Student: The target is an HNH nuclease domain-containing protein from Lentisphaerota, possibly just one domain: MTDNDDDMALADDGYFVPADEDHVRREKDKARELRRSQWWKNELGHGKCHYCGQRVPPKELTMDHIVPISRGGMSRKGNVVPCCKNCNTKKKYLLPVEWQDYLDHLGGKGSLREGDQA

The starting design is a 73-residue minibinder: QSERARIERLLTEYYQKARDLADDPKLRKLVEKLLRFIERAMRAPSTQRMRAYYINILHIIAELREEIEAAAQ

Modelled complex:
């Protein structure tokens, strides 16, 4: 995140969500620390992909940023979820709305459609 | 479905759920901020501007999710 986030008004018709090199480096470092945390290990231990809901061995789950780091996302508990390989491949660096058709195909239980912390 | 329509549908769902949380004093400021951003997004003059609000809304939702988890501890 840059200096001007919570109160940011849209300045004009051209928008840029800040994700400069410093942001990416900082958030990747934070993600590494978060992966080592007991909290994240507990999240993996549920053995369930956040997006498709399928049970998957914890060692086959990865940390996925709901808002990708490259799109301005932060490495915080509210923005990271366990994700299976298939969903990760489909999502790549997309915002939730950008792959909503895939999530709807899974029966509508994607993170964005839940909005309620699933 | 257009991207705008997809975003509007999701924002409507978020708005409804957020209103249910407004009575919790610990969440009130974040919920009010979320509702304000959703209202601005729904009035955005272009899909590009609505998408920018949508990204900010996702950040607010991430904070709200954390506060809800902390309150449940």
């Amino acid at each position: 995140m840059t200096d001007n986030d919570d109160d940011m008004a849209l300045a004009d018709d051209g928008y840029f969500v800040p994700a400069d090199e410093d942001h990416v480096r900082r958030e990747k470092d934070k993600a590494r620390e978060l992966r080592r945390s007991q909290w994240w290990k507990n999240e993996l231990g549920h053995g369930k992909c956040h997006y498709c809901g399928q049970r998957v061995p914890p060692k086959e789950l990865t940390m996925d940023h709901i808002v990708p780091i490259s799109r301005g996302g932060m490495s915080r508990k509210g923005n990271v979820v366990p994700c299976c390989k298939n969903c990760n491949t489909k999502k790549k660096y997309l915002l939730p709305v950008e792959w909503q058709d895939y999530l709807d195909h899974l029966g509508g239980k994607g993170s964005l459609r839940e909005g309620d912390q699933a | 479905q257009s991207e705008r329509a997809r975003i509007e549908r999701l924002l409507t769902e978020y708005y409804q759920k957020a209103r249910d949380l407004a009575d919790d004093p610990k969440l009130r400021k974040l919920v009010e901020k979320l509702l304000r951003f959703i209202e601005r997004a729904m009035r955005a003059p272009s899909t590009q501007r609505m998408r920018a609000y949508y990204i900010n809304i996702l950040h607010i939702i991430a904070e709200l999710r954390e506060e809800i988890e902390a309150a449940a501890q």

How does it sit?

Tutor: All structures and outcomes here are computed, not measured. Binder helix 3 lies across target L10, L95 to V97 and the loop around G78. Helix 1 adds packing on target V97 and salt bridges to D101 and D104. Each variant is compared with the baseline, the best design so far, and replaces it only by improving on it.

Student: True or false: R to K at binder position 51 strengthens binding.

Tutor: False; predicted binding gets much weaker. R51 forms a salt bridge with target E98, close to target R71. Lysine keeps the charge but yields no reliable pose, so arginine's reach or shape may matter.

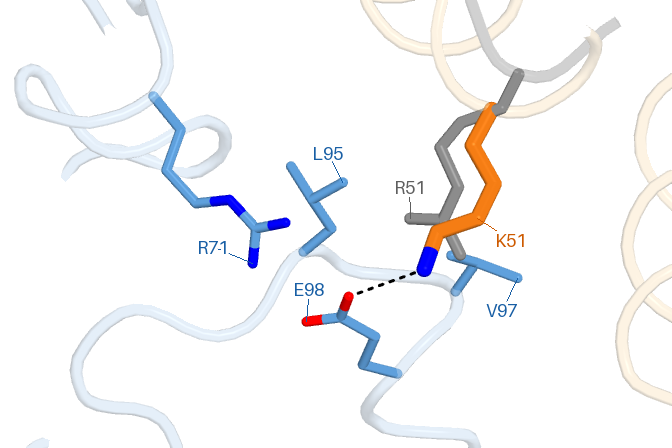
R to K at 51 near target R71 and E98, with the old side chain gray, the new orange and target residues blue. Throughout, dashed lines are the polar contacts of just the one model drawn; some don't hold up in repeat predictions, and the text doesn't count them.

Student: What's R to M at position 6 likely to do?

Tutor: Likely diminish binding greatly. Neutral methionine cannot replace R6's salt bridge to target D101, which may be why no convincing complex emerges.

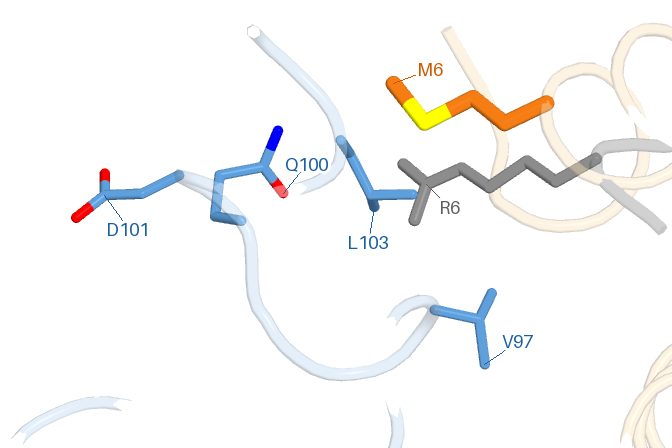
R to M at 6 near target Q100 and D101.

Student: How do Y to I at position 14 and K to R at position 17 affect recognition?

Tutor: Predicted recognition suffers badly. These helix 1 residues only graze target L112 and G115, respectively, so their contacts don't explain why the variant's placement becomes uncertain.

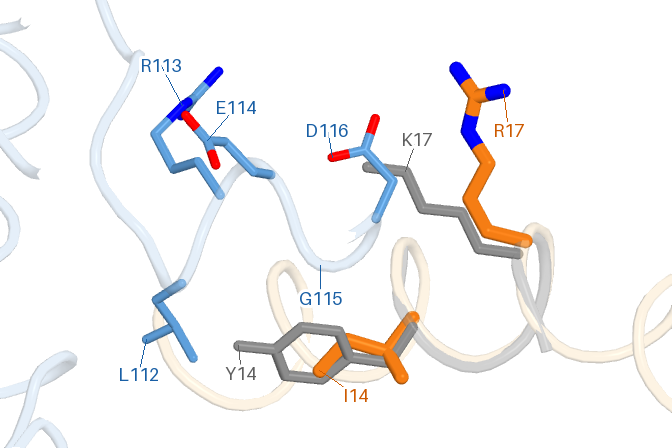
Both mutations overlaid on the baseline pose, near target L112 and G115.

Student: Will the variant with Y to L at position 53 and Y to N at position 54 bind worse?

Tutor: Yes, worse in the model, without a dependable pose. Y53 rests on target L10, while Y54 packs against target V97 and hydrogen-bonds to its backbone. Smaller side chains probably cover these hydrophobic spots poorly, though either mutation could be responsible.

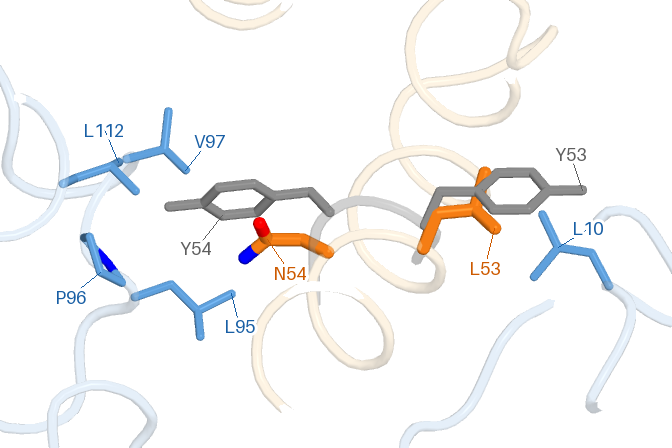
Both mutations overlaid on the baseline pose, near target L10 and V97.

Student: How does I to F at position 61 affect the favourability of binding?

Tutor: It is predicted to drop sharply. I61 has no lasting target contact, yet phenylalanine leaves the docking unresolved. Perhaps the ring disturbs how helix 3 sits.

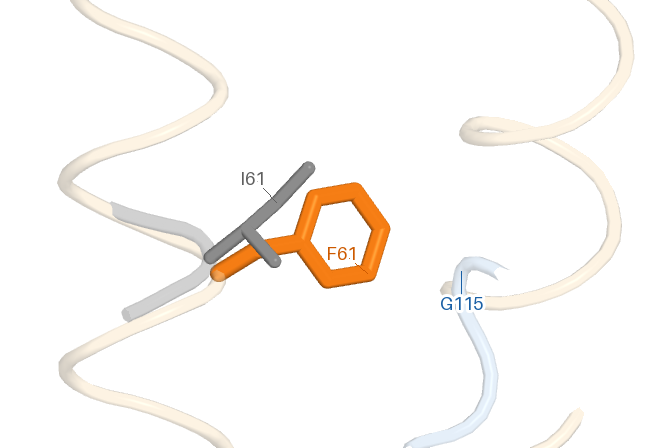
I to F at 61 overlaid on the baseline pose, near target G115.

Student: Predict the consequence of Q to R at position 48 with H to N at position 59.

Tutor: Probably stronger engagement, making this the baseline. Q48 skims target D13 and Y15; R48 holds no contact. H59 brushes the target loop around G72, whereas N59 hydrogen-bonds to G72's backbone. The pose shifts, adding Y54 packing on target L95 and losing R9's salt bridge to target D104. The new hydrogen bond plausibly helps, but neither mutation is isolated.

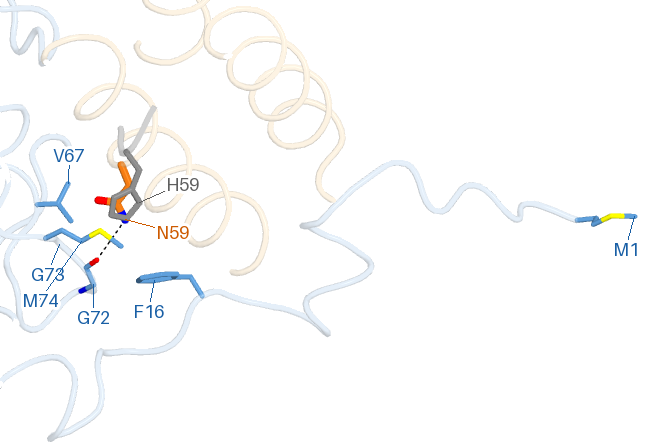
H to N at 59 near target V67, G72 and M74.

Student: True or false: L to A at position 10 strengthens binding.

Tutor: True, predicted binding improves greatly, and this becomes the baseline. Binder L10 packs against target V97, which alanine hardly reaches. The binder shifts, and E63 regains a salt bridge with target R76. Removing bulk may let the whole interface settle better.

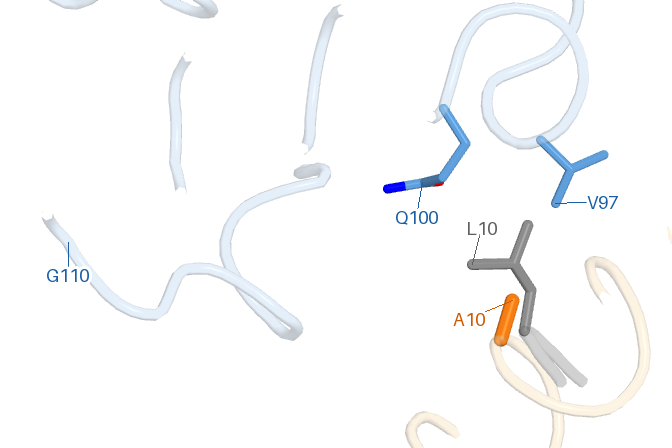
L to A at 10 near target V97 and Q100.

Student: What are R to Y at position 6 and I to F at position 55 likely to do?

Tutor: Likely diminish binding severely, with no trustworthy pose. Tyrosine lacks the charge to pair with target D101, and phenylalanine may crowd target L95, where I55 packs. The methionine result suggests losing R6 could suffice.

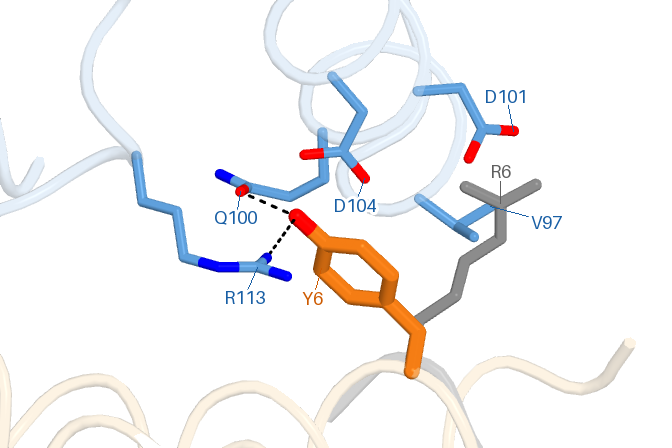
R to Y at 6 near target D101 and D104.

Student: Help me understand the effect of F to L at position 37 with N to H at position 59.

Tutor: Modelled recognition suffers. Position 37, in helix 2, stays off the target. H59 keeps the hydrogen bond to target G72 and adds packing on target Y15, while the pose shifts. Those contacts don't explain the decline, and either mutation could cause it.

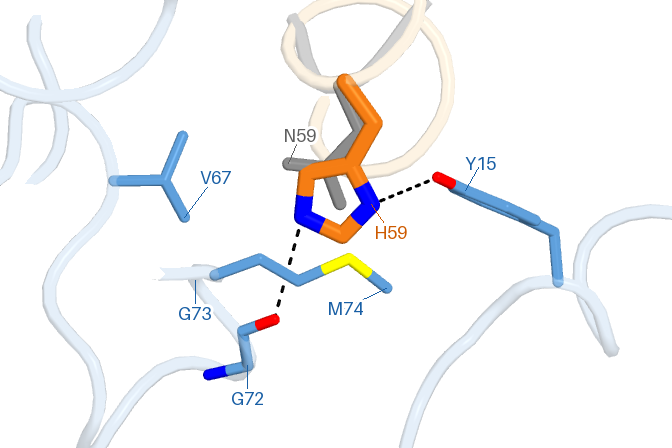
N to H at 59 near target Y15 and G72.

Student: Will the variant with R to S at position 9 and E to D at position 13 bind worse?

Tutor: No, about equally in the prediction, so the baseline stays. Neither position holds the target before or after. Elsewhere, Y53's packing on target L10 and E63's bridge to target R76 drop out at no evident cost.

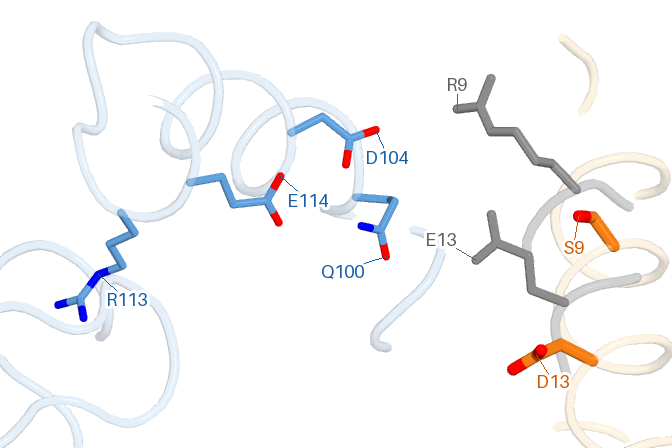
Both mutations near target D104 and R113.

Student: How does R to S at position 40 affect the favourability of binding?

Tutor: The computed favourability is essentially unaffected. Neither side chain at this helix 2 position keeps hold of the target, so there seems little to lose.

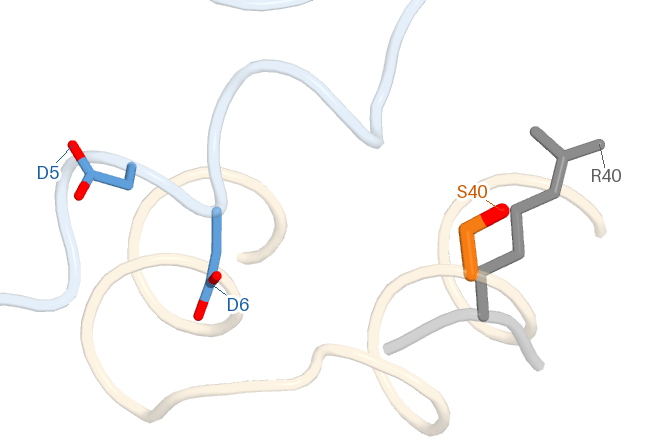
R to S at 40 near target D5 and D6.

Student: Predict the consequence of E to I at position 13 with R to M at position 65.

Tutor: Probably much weaker engagement. Position 13 stays out of contact. R65 hydrogen-bonds to target G78's backbone, which methionine's side chain cannot do; it merely grazes G78. E63's bridge also goes. I suspect position 65, though the mutations come together.

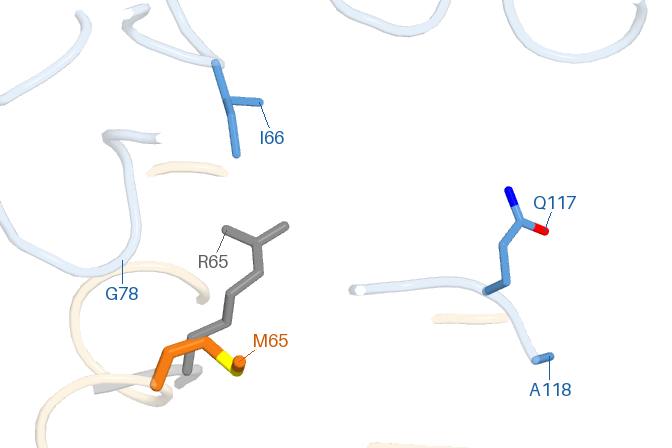
R to M at 65 near target I66 and G78.

Student: True or false: E to M at position 66 strengthens binding.

Tutor: False; predicted binding gets weaker. E66 packs along target R76 to G78, pairs with R76's charge and hydrogen-bonds to the K77 and G78 backbone. Methionine keeps only packing on R76 and K77, in a shifted pose. This loop apparently favors a carboxylate, which can accept backbone hydrogen bonds.

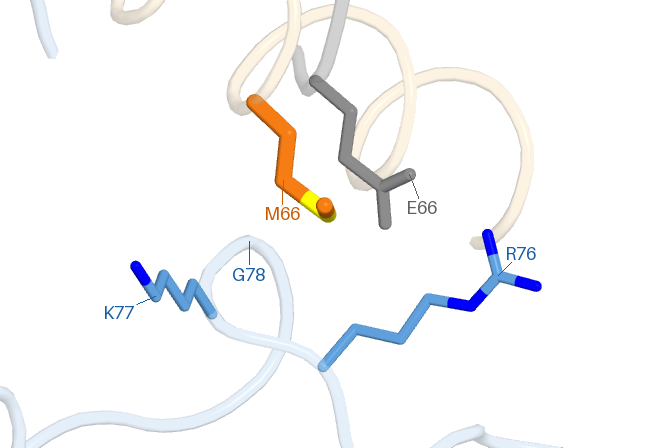
E to M at 66 near target R76, K77 and G78.

Student: What are E to R at position 13 and K to T at position 17 likely to do?

Tutor: Likely nothing. Neither position engages the target before or after, which may be why a charge reversal is tolerated. E63's bridge disappears again.

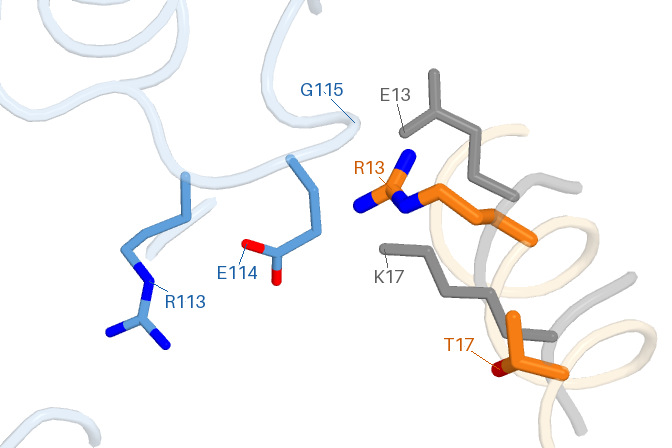
Both mutations near target R113, E114 and G115.

Student: How does N to D at position 59 affect recognition?

Tutor: Predicted recognition suffers badly, and no credible pose remains. N59 hydrogen-bonds to target G72's backbone. Asparagine and histidine can both donate such a bond, whereas aspartate normally cannot and adds a negative charge, a plausible reason for the difference.

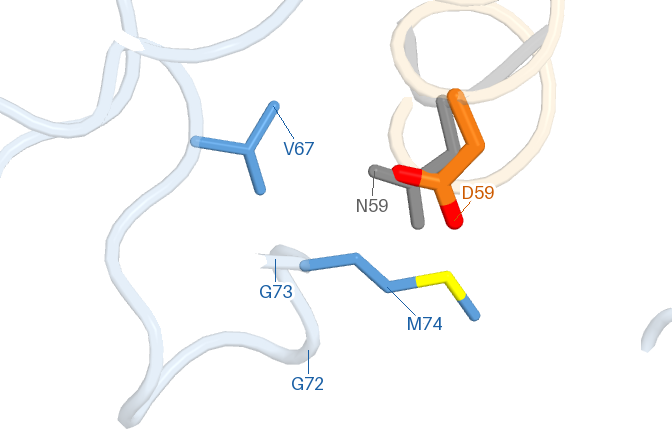
N to D at 59 overlaid on the baseline pose, near target G72 and G73.

Student: Will the variant with Y to M at position 53 and E to D at position 63 bind worse?

Tutor: Yes, it is expected to. M53 loses tyrosine's contact with target L10. The shorter D63 keeps the salt bridge to target R76 but not the packing. R51 also leaves target L95 and R71, and E66 stops packing on target G78. Thinner packing may explain it, without singling out either mutation.

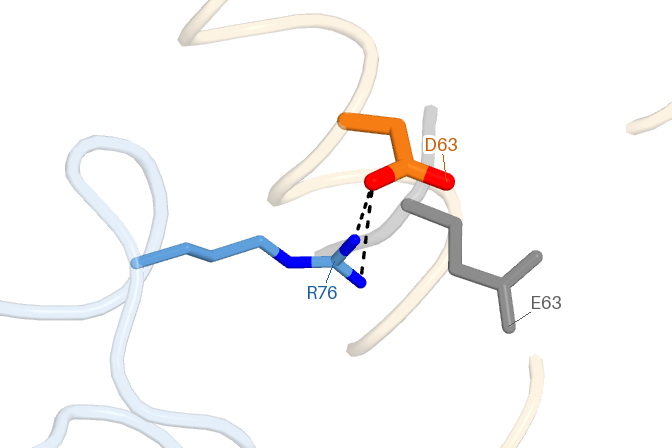
E to D at 63 near target R76.

Student: How does E to D at position 13 alone affect the favourability of binding?

Tutor: It is essentially unaffected in the model. E13 has no stable contact, and D13 only brushes target L112. E63's bridge lapses once more, suggesting it is dispensable.

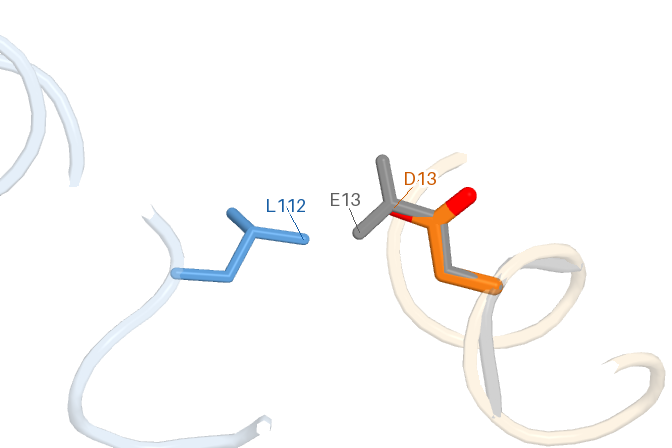
E to D at 13 near target L112, with the old binder overlaid on the new pose.

Student: Which design is best overall?

Tutor: The one carrying Q to R at position 48, H to N at position 59 and L to A at position 10: QSERARIERALTEYYQKARDLADDPKLRKLVEKLLRFIERAMRAPSTRRMRAYYINILNIIAELREEIEAAAQ

It is predicted to bind far better than the start, with a confidently modelled interface.

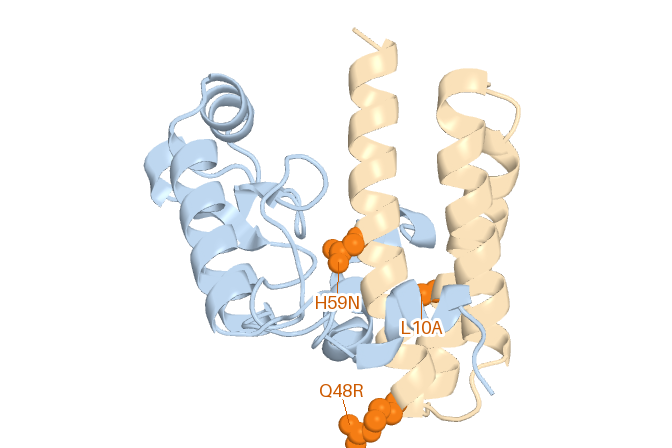
The final complex, target pale blue and binder pale orange, with side chains that differ from the start as orange spheres.

Student: So what does this target want from a binder?

Tutor: The predictions favor a hydrophobic face on helix 3, with Y53 on target L10, Y54 and I55 around target L95 to V97, and L58 on target V67 and P96. They favor polar partners for the target's loop backbone: asparagine at 59 for G72, arginine at 65 for G78, and glutamate at 66, which also pairs with R76. They also favor arginine at 6 for target D101, arginine at 51, and a small residue at 10.

Binder positions 9, 13, 17 and 40 tolerate some substitutions. The predictions argue against lysine at 51, aspartate at 59, phenylalanine at 61, and neutral replacements for the charged anchors at 6 and 66.